# Reading a nanobody interface, mutation by mutation

The starting design is a nanobody that sits mainly on the loops of its target, a thioesterase domain-containing protein.

Target sequence: MTAVGDPGPFSAHLGFRVVRADGDGAVVEADPGPEHLNGGGILHGGYLSALLDSATGWAVHAAGPEGMIAPHVQLNAQFLKAGVAGQPLVCTATCTSVGGRICTTQGEVTQAGRVIARATGTHAVISRG

Starting nanobody: QVQLVESGGGVVQPGRSLRLSCAASGSISSIILMGWYRQAPGKQRELVASIVSENDYTNYADSVKGRFTISRDNSKNTMYLQMNSLKPEDTAVYYCYAYSGRNGDWDYGDLKLYWGQGTQVTVSS

Computed backbone of the complex, before any changes:
Amino acid sequence: MTAVGDPGPFSAHLGFRVVRADGDGAVVEADPGPEHLNGGGILHGGYLSALLDSATGWAVHAAGPEGMIAPHVQLNAQFLKAGVAGQPLVCTATCTSVGGRICTTQGEVTQAGRVIARATGTHAVISRG
Amino acid sequence: QVQLVESGGGVVQPGRSLRLSCAASGSISSIILMGWYRQAPGKQRELVASIVSENDYTNYADSVKGRFTISRDNSKNTMYLQMNSLKPEDTAVYYCYAYSGRNGDWDYGDLKLYWGQGTQVTVSS
Repeated sequence: MTAVGDPGPFSAHLGFRVVRADGDGAVVEADPGPEHLNGGGILHGGYLSALLDSATGWAVHAAGPEGMIAPHVQLNAQFLKAGVAGQPLVCTATCTSVGGRICTTQGEVTQAGRVIARATGTHAVISRG
Repeated sequence: QVQLVESGGGVVQPGRSLRLSCAASGSISSIILMGWYRQAPGKQRELVASIVSENDYTNYADSVKGRFTISRDNSKNTMYLQMNSLKPEDTAVYYCYAYSGRNGDWDYGDLKLYWGQGTQVTVSS
């Protein structure tokens, strides 16, 4: 079983699979197809951003105390190389700090042995549901 | 410019085999990845298999793993798809596709996606 929890309807719709999420970080995998391309025929930046959002979200969830809710308030992505349909994506993320009110994350997307995108995330801790 | 010409499609009975070919011509020195998508009536185009030129890394859809094999003949700039143990669910138009980028470079602005015209594969009893 590669899934570690419910990814939510958007991530499930995009086909993201959470392979690992623990205190050392998170790994989310995806299989991009033609529906994930921009008009130029390469992977849409929004698709890659969604993948980074998912992985960093899982990383902070796994790093914090049980029951902590810390949604993104910022995601800053860099698109370094073009991604293509037909080769798998692996997104790795770590939680770089867990504070009382703010958590920070970083993430990286790899395809075919190349880093194609990176991001940093800022998360606001909601201590009460 | 890159042109892709598919061949090898046809009508076969379940359990039989076919081999598809995709010949690339034109500015072929810049091809970084080739592969196959297929589209059945009323369905979205889906990945079948792809192969990266630099290192021959392959990827397969779960539905074809163990039955289909993608390969290349570098001397002819031709890609093949060996399709064994064919099922009615494999019935589709199969499209060859390629990404072209300058000398294996995946830089924004340099990658271009090309599609072939498609070849019909029909698996029926």

Residues are numbered sequentially along each chain, without an antibody numbering scheme. The binder's CDR2 gathers around target G86 and Q87, while its CDR3 covers target I42 and the stretch from F79 to A85. All structures and effects described here are a model's predictions, plausible but untested by experiment.

Each variant is built on the best design so far, the current lead, and compared with it.

## 1. D107M

Binder D107, in CDR3, forms a salt bridge with target K81. Does D107M give the target a stronger partner?

No, the prediction is for an equivalent one, and the starting design stays. Methionine only grazes K81, suggesting that the salt bridge adds little.

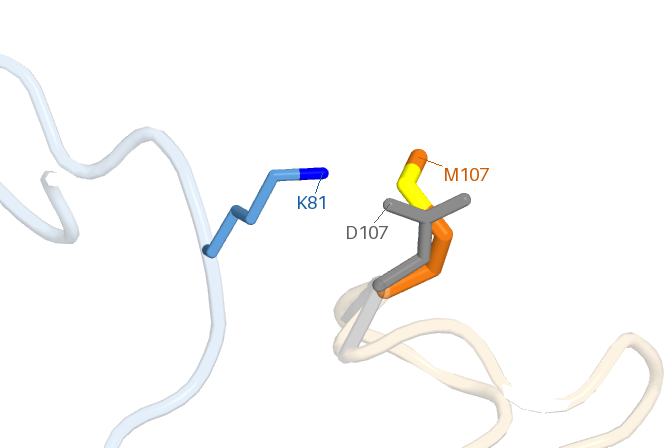
D107M beside target K81, with the old side chain gray, the new one orange and the target blue. In every panel, a dashed line is a polar contact in that particular model; some don't hold up in repeat predictions, and the text doesn't count them.

## 2. Y57K + Y108I + L111M

In CDR2, Y57 rests on target A112. In CDR3, Y108 covers target I42 and F79 through A82, hydrogen-bonding to the K81 backbone, and L111 lies against target I42 and A82. Is this variant a stronger or weaker binder?

Stronger, by prediction, and it becomes the current lead. The K57 backbone bonds to target Q87, I108 keeps the packing except at L80, and M111 keeps both neighbours. This largely nonpolar patch apparently needs no aromatic ring, though no single mutation can be credited.

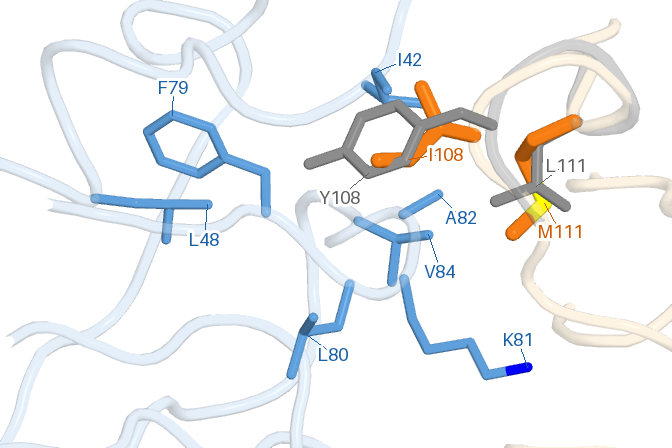
Y108I + L111M among target I42, F79, L80, K81 and A82.

## 3. K57T + I108M

K57 bonds through its backbone to target Q87, and I108 packs against target I42, F79, K81 and A82. Does this pair favour or disfavour binding?

Neither, in the model, so the current lead stands. T57 merely brushes Q87, while M108 also reaches target L80. The changes may cancel, or both may be minor.

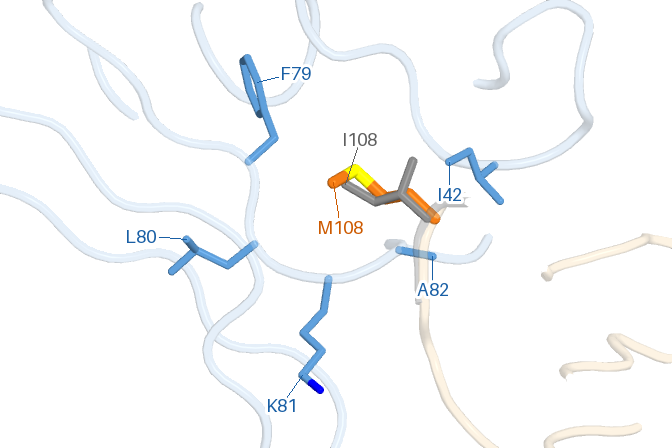
I108M against target I42 and F79 through A82.

## 4. N59D + Y99V

N59, in CDR2, bonds to the target G86 backbone and packs against Q87 and P88. Y99, in CDR3, bonds to the backbones of target G41 and A85 and rests on V84. What is the expected affinity change?

A large decrease, and the model cannot place the binder reliably. Aspartate lacks asparagine's hydrogen-bond donor, and valine lacks tyrosine's reach and hydroxyl, so either could be responsible.

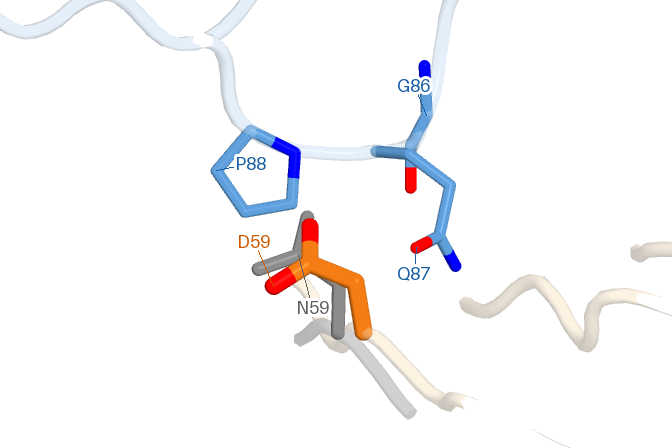
N59D near target G86, Q87 and P88.

## 5. I108Q + L113S

I108 occupies the patch around target I42 and F79, while L113, also in CDR3, skims target L37 and G41. Does this variant retain less affinity than the current lead?

Yes, far less is predicted. Q108 keeps the packing and adds a bond to the F79 backbone, S113 skims only G41, and binder K57 loses its bond to target Q87. Replacing two hydrophobic side chains with polar ones may cost more than the new bond repays.

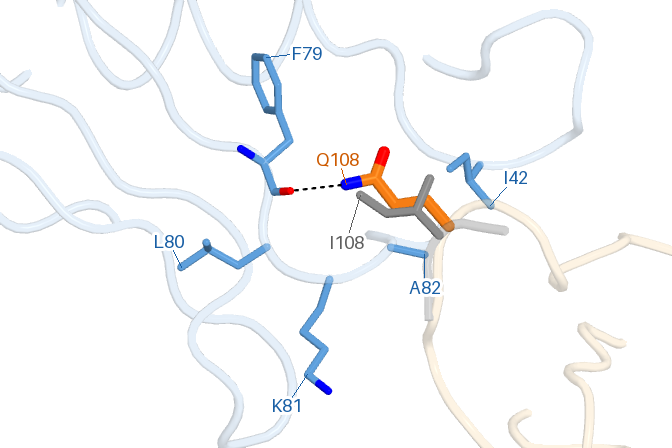
I108Q among target I42 and F79 through A82.

## 6. Y97F + W106Y + I108V

All three positions are in CDR3. Y97 now lightly touches target A85 and G86, and I108 covers target I42 and F79. W106 pairs backbones with target A82 and spreads over K81, V84, Q111, A112 and R114. Can you order this variant without worrying about losing binding?

No, predicted binding drops sharply. F97 sits much as before, but Y106 gives up K81, Q111 and A112, and V108 loses F79. Binder E54 also loses its salt bridge to target R114. The smaller side chains probably cover too little surface.

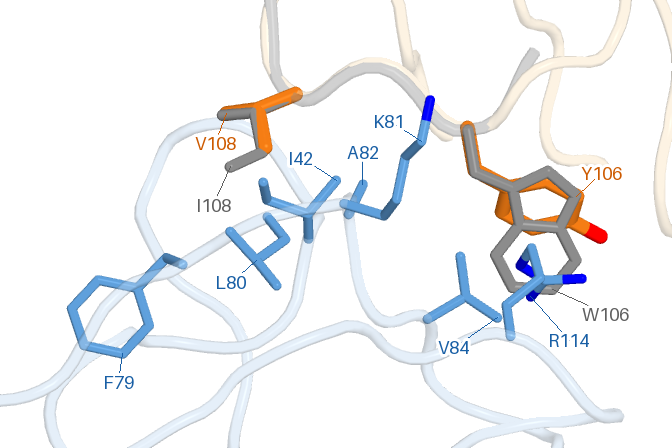
W106Y + I108V with target I42, F79, A82, V84 and R114.

## 7. S50A

S50, in CDR2, hydrogen-bonds to target Q87 and the G86 backbone. Does S50A make a stronger partner?

No, a far weaker one in the model. Alanine makes only glancing contact, and binder K57 also loses its bond to Q87. Since only a hydroxyl is removed, that group probably anchors CDR2 to this loop.

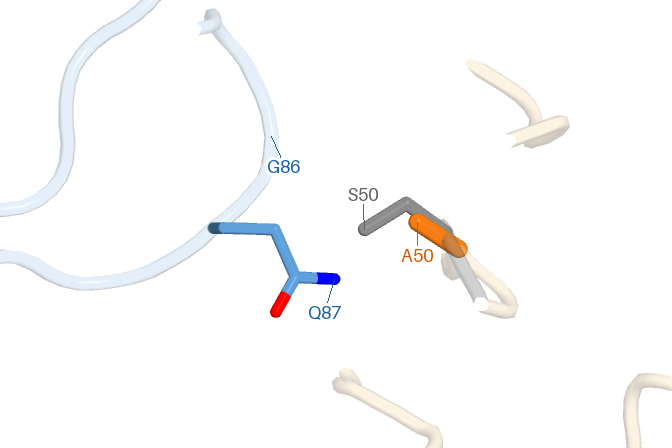
S50A facing target G86 and Q87.

## 8. S50G

S50G removes the whole side chain that bonds to target G86 and Q87. Is this a stronger or weaker binder than the current lead?

Weaker, by prediction, though less severely than with alanine. Both bonds vanish, and binder L33, V52 and K57 lose contact with Q87. New bonds from binder Y37 to target G86 and binder N59 to target Q87 may partly replace the hydroxyl.

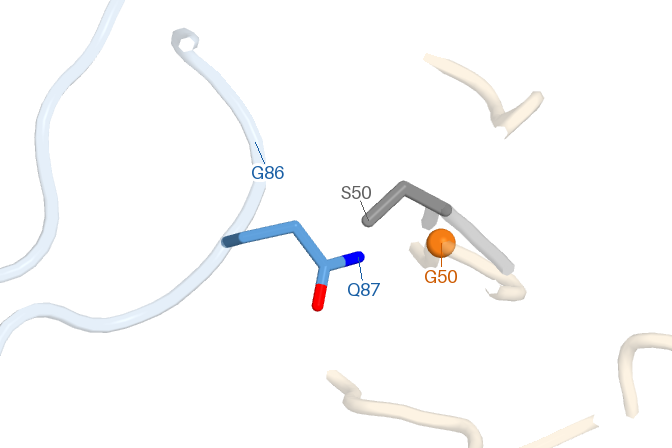
S50G beside target G86 and Q87.

## 9. N59Y + W106D

N59 holds target G86 through P88, and W106 spans the surface from target V84 to R114. Does this pair favour or disfavour binding?

It strongly disfavours modelled binding, leaving no dependable pose. Tyrosine may crowd the loop, and aspartate cannot supply tryptophan's broad packing, but their effects cannot be separated.

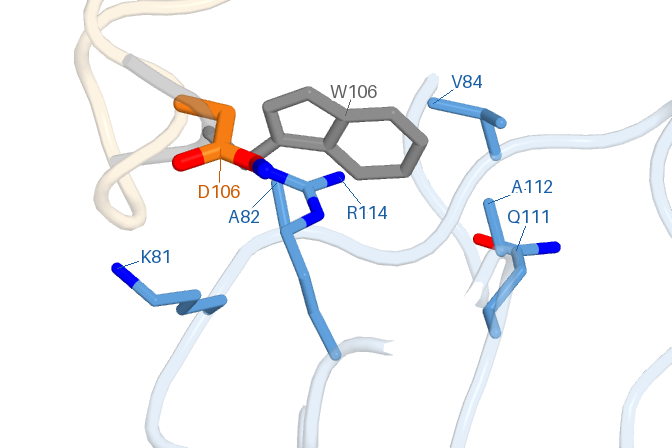
W106D near target K81, A82, V84, Q111, A112 and R114.

## 10. N55D + D110T

Neither N55 in CDR2 nor D110 in CDR3 touches the target consistently. What affinity change should we expect?

A predicted increase, making this the current lead. The new residues also stay clear of the target, so contacts do not explain the gain.

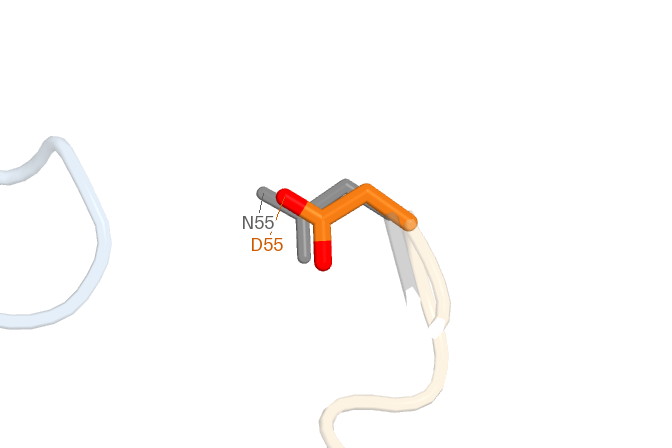
N55D, with no target residue close enough to draw.

## 11. T58I + Y99L

T58, in CDR2, grazes target Q87, while Y99 links the backbones of target G41 and A85 and rests on V84. Does this variant retain less affinity?

Yes, much less in the model. I58 still grazes Q87, and L99 keeps the V84 packing but loses both hydrogen bonds. Those bonds are the likelier cause, although Y99L is not tested alone.

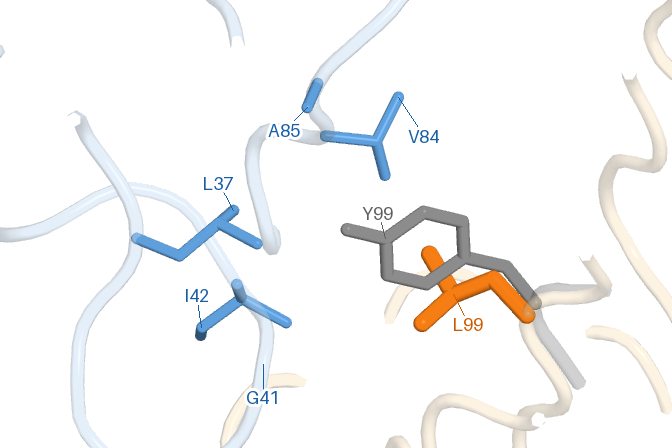
Y99L near target G41, V84 and A85.

## 12. Y97K + I108L + L113N

Y97 brushes target A85 and G86, I108 packs against target F79, K81 and A82, and L113 rests on target G41. Could you order this one without fear of losing binding?

No, binding is expected to fall steeply. The binder shifts: K97 bonds to the target G40 backbone, N113 skims target G39 and G40, and L108 leaves its patch. The new bond apparently cannot offset the lost packing.

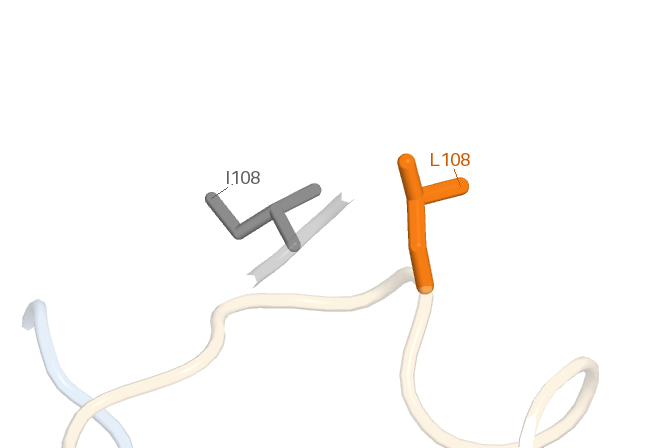
I108L, with the old binder laid onto the new pose and no target residue close enough to draw.

## 13. I32V + R102P

I32 in CDR1 and R102 in CDR3 have no lasting target contacts. Does changing both give the target a stronger partner?

Yes, by prediction, and this becomes the current lead. Neither new residue engages the target, but binder I108 gains target L80 while binder W106 releases target Q111. Proline might stiffen CDR3, though the contacts offer no clear explanation.

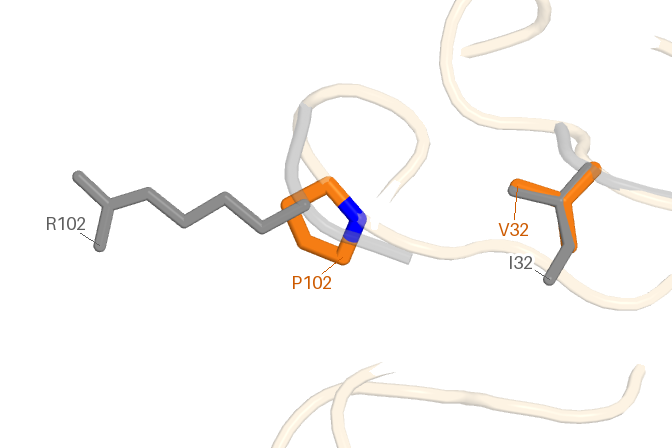
I32V + R102P, with no target residue near enough to show.

## 14. Y97L + Y99K + L113H

In the current lead, Y97 bonds to the target A85 backbone, Y99 bonds to target G41 and A85, and L113 rests on target G41. Is this variant stronger or weaker?

Far weaker in the model, with no trustworthy placement. Losing Y99's ring and hydroxyl is a plausible cause, but all three mutations disturb the same region.

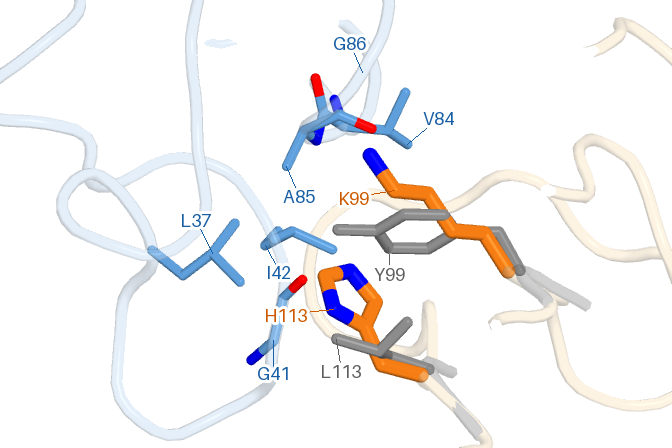
Y99K + L113H laid onto the earlier design's pose, near target L37, G41, I42, V84 and A85.

## 15. S50R + Y97N + Y99W

S50 bonds to target G86 and Q87, Y97 to target A85, and Y99 to target G41 and A85. Does replacing all three favour or disfavour binding?

It disfavours predicted binding. The binder moves, with R50 reaching target V84 and A85, N97 and W99 bonding to the target G40 backbone, and W99 packing against target I42. The bulkier R50 and W99 may force a poorer fit despite these contacts.

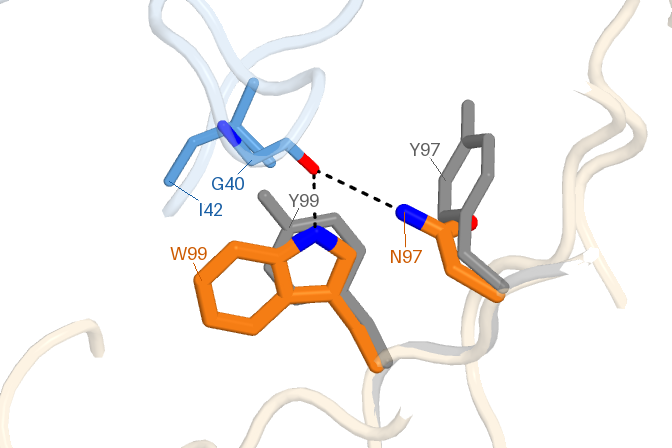
Y99W + Y97N near target G40 and I42, with the old binder laid onto the new pose.

## 16. Y97S

Y97 hydrogen-bonds to the backbone of target A85. What is the expected affinity change for Y97S?

An increase, and it becomes the current lead. Serine makes no regular target contact, but binder Y37, in the framework, takes up a bond to the A85 backbone, and binder L33 gains packing on target V84. Removing the ring may let these neighbours settle closer.

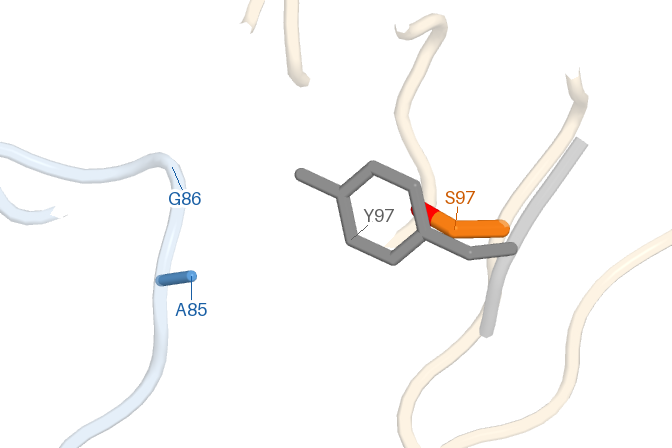
Y97S beside target A85 and G86.

## What this target wants

The best design carries I32V + N55D + Y57K + Y97S + R102P + Y108I + D110T + L111M. It is predicted to bind far better than the start, with a confidently modelled interface.

Final nanobody: QVQLVESGGGVVQPGRSLRLSCAASGSISSIVLMGWYRQAPGKQRELVASIVSEDDKTNYADSVKGRFTISRDNSKNTMYLQMNSLKPEDTAVYYCSAYSGPNGDWDIGTMKLYWGQGTQVTVSS

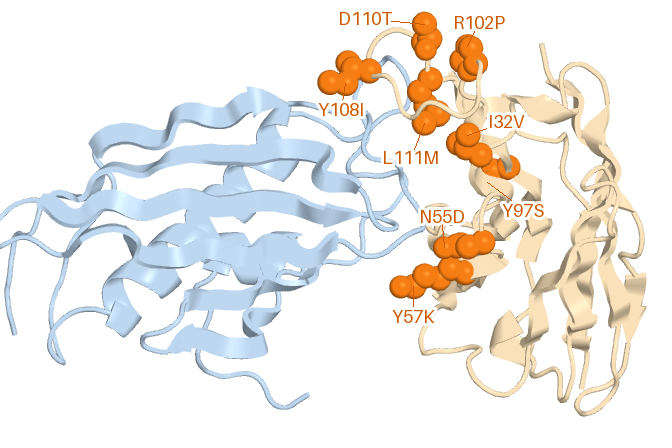
The final complex, with the target pale blue, the binder pale orange and the side chains that differ from the start as orange spheres.

The predictions favour hydrogen bonds to the target's loop backbone at G41, A85 and G86, supplied by binder Y37, S50, N59 and Y99. The case for serine at 50 is the clearest. Asparagine at 59 and tyrosine at 99 also look worth keeping, although they are only ever changed alongside other positions.

They also favour hydrophobic cover from the binder: tryptophan at 106 over target V84, isoleucine or methionine at 108 near target I42 and F79, methionine at 111 beside it, and leucine at 113 on target G41. Position 97 does better with a small serine than with tyrosine, and the salt bridge from binder D107 appears dispensable.

The changes to avoid, on these predictions, are removing the hydroxyl at binder position 50 or 99, shrinking 106, and making 108 and 113 polar together. A new hydrogen bond does not by itself make up for such losses.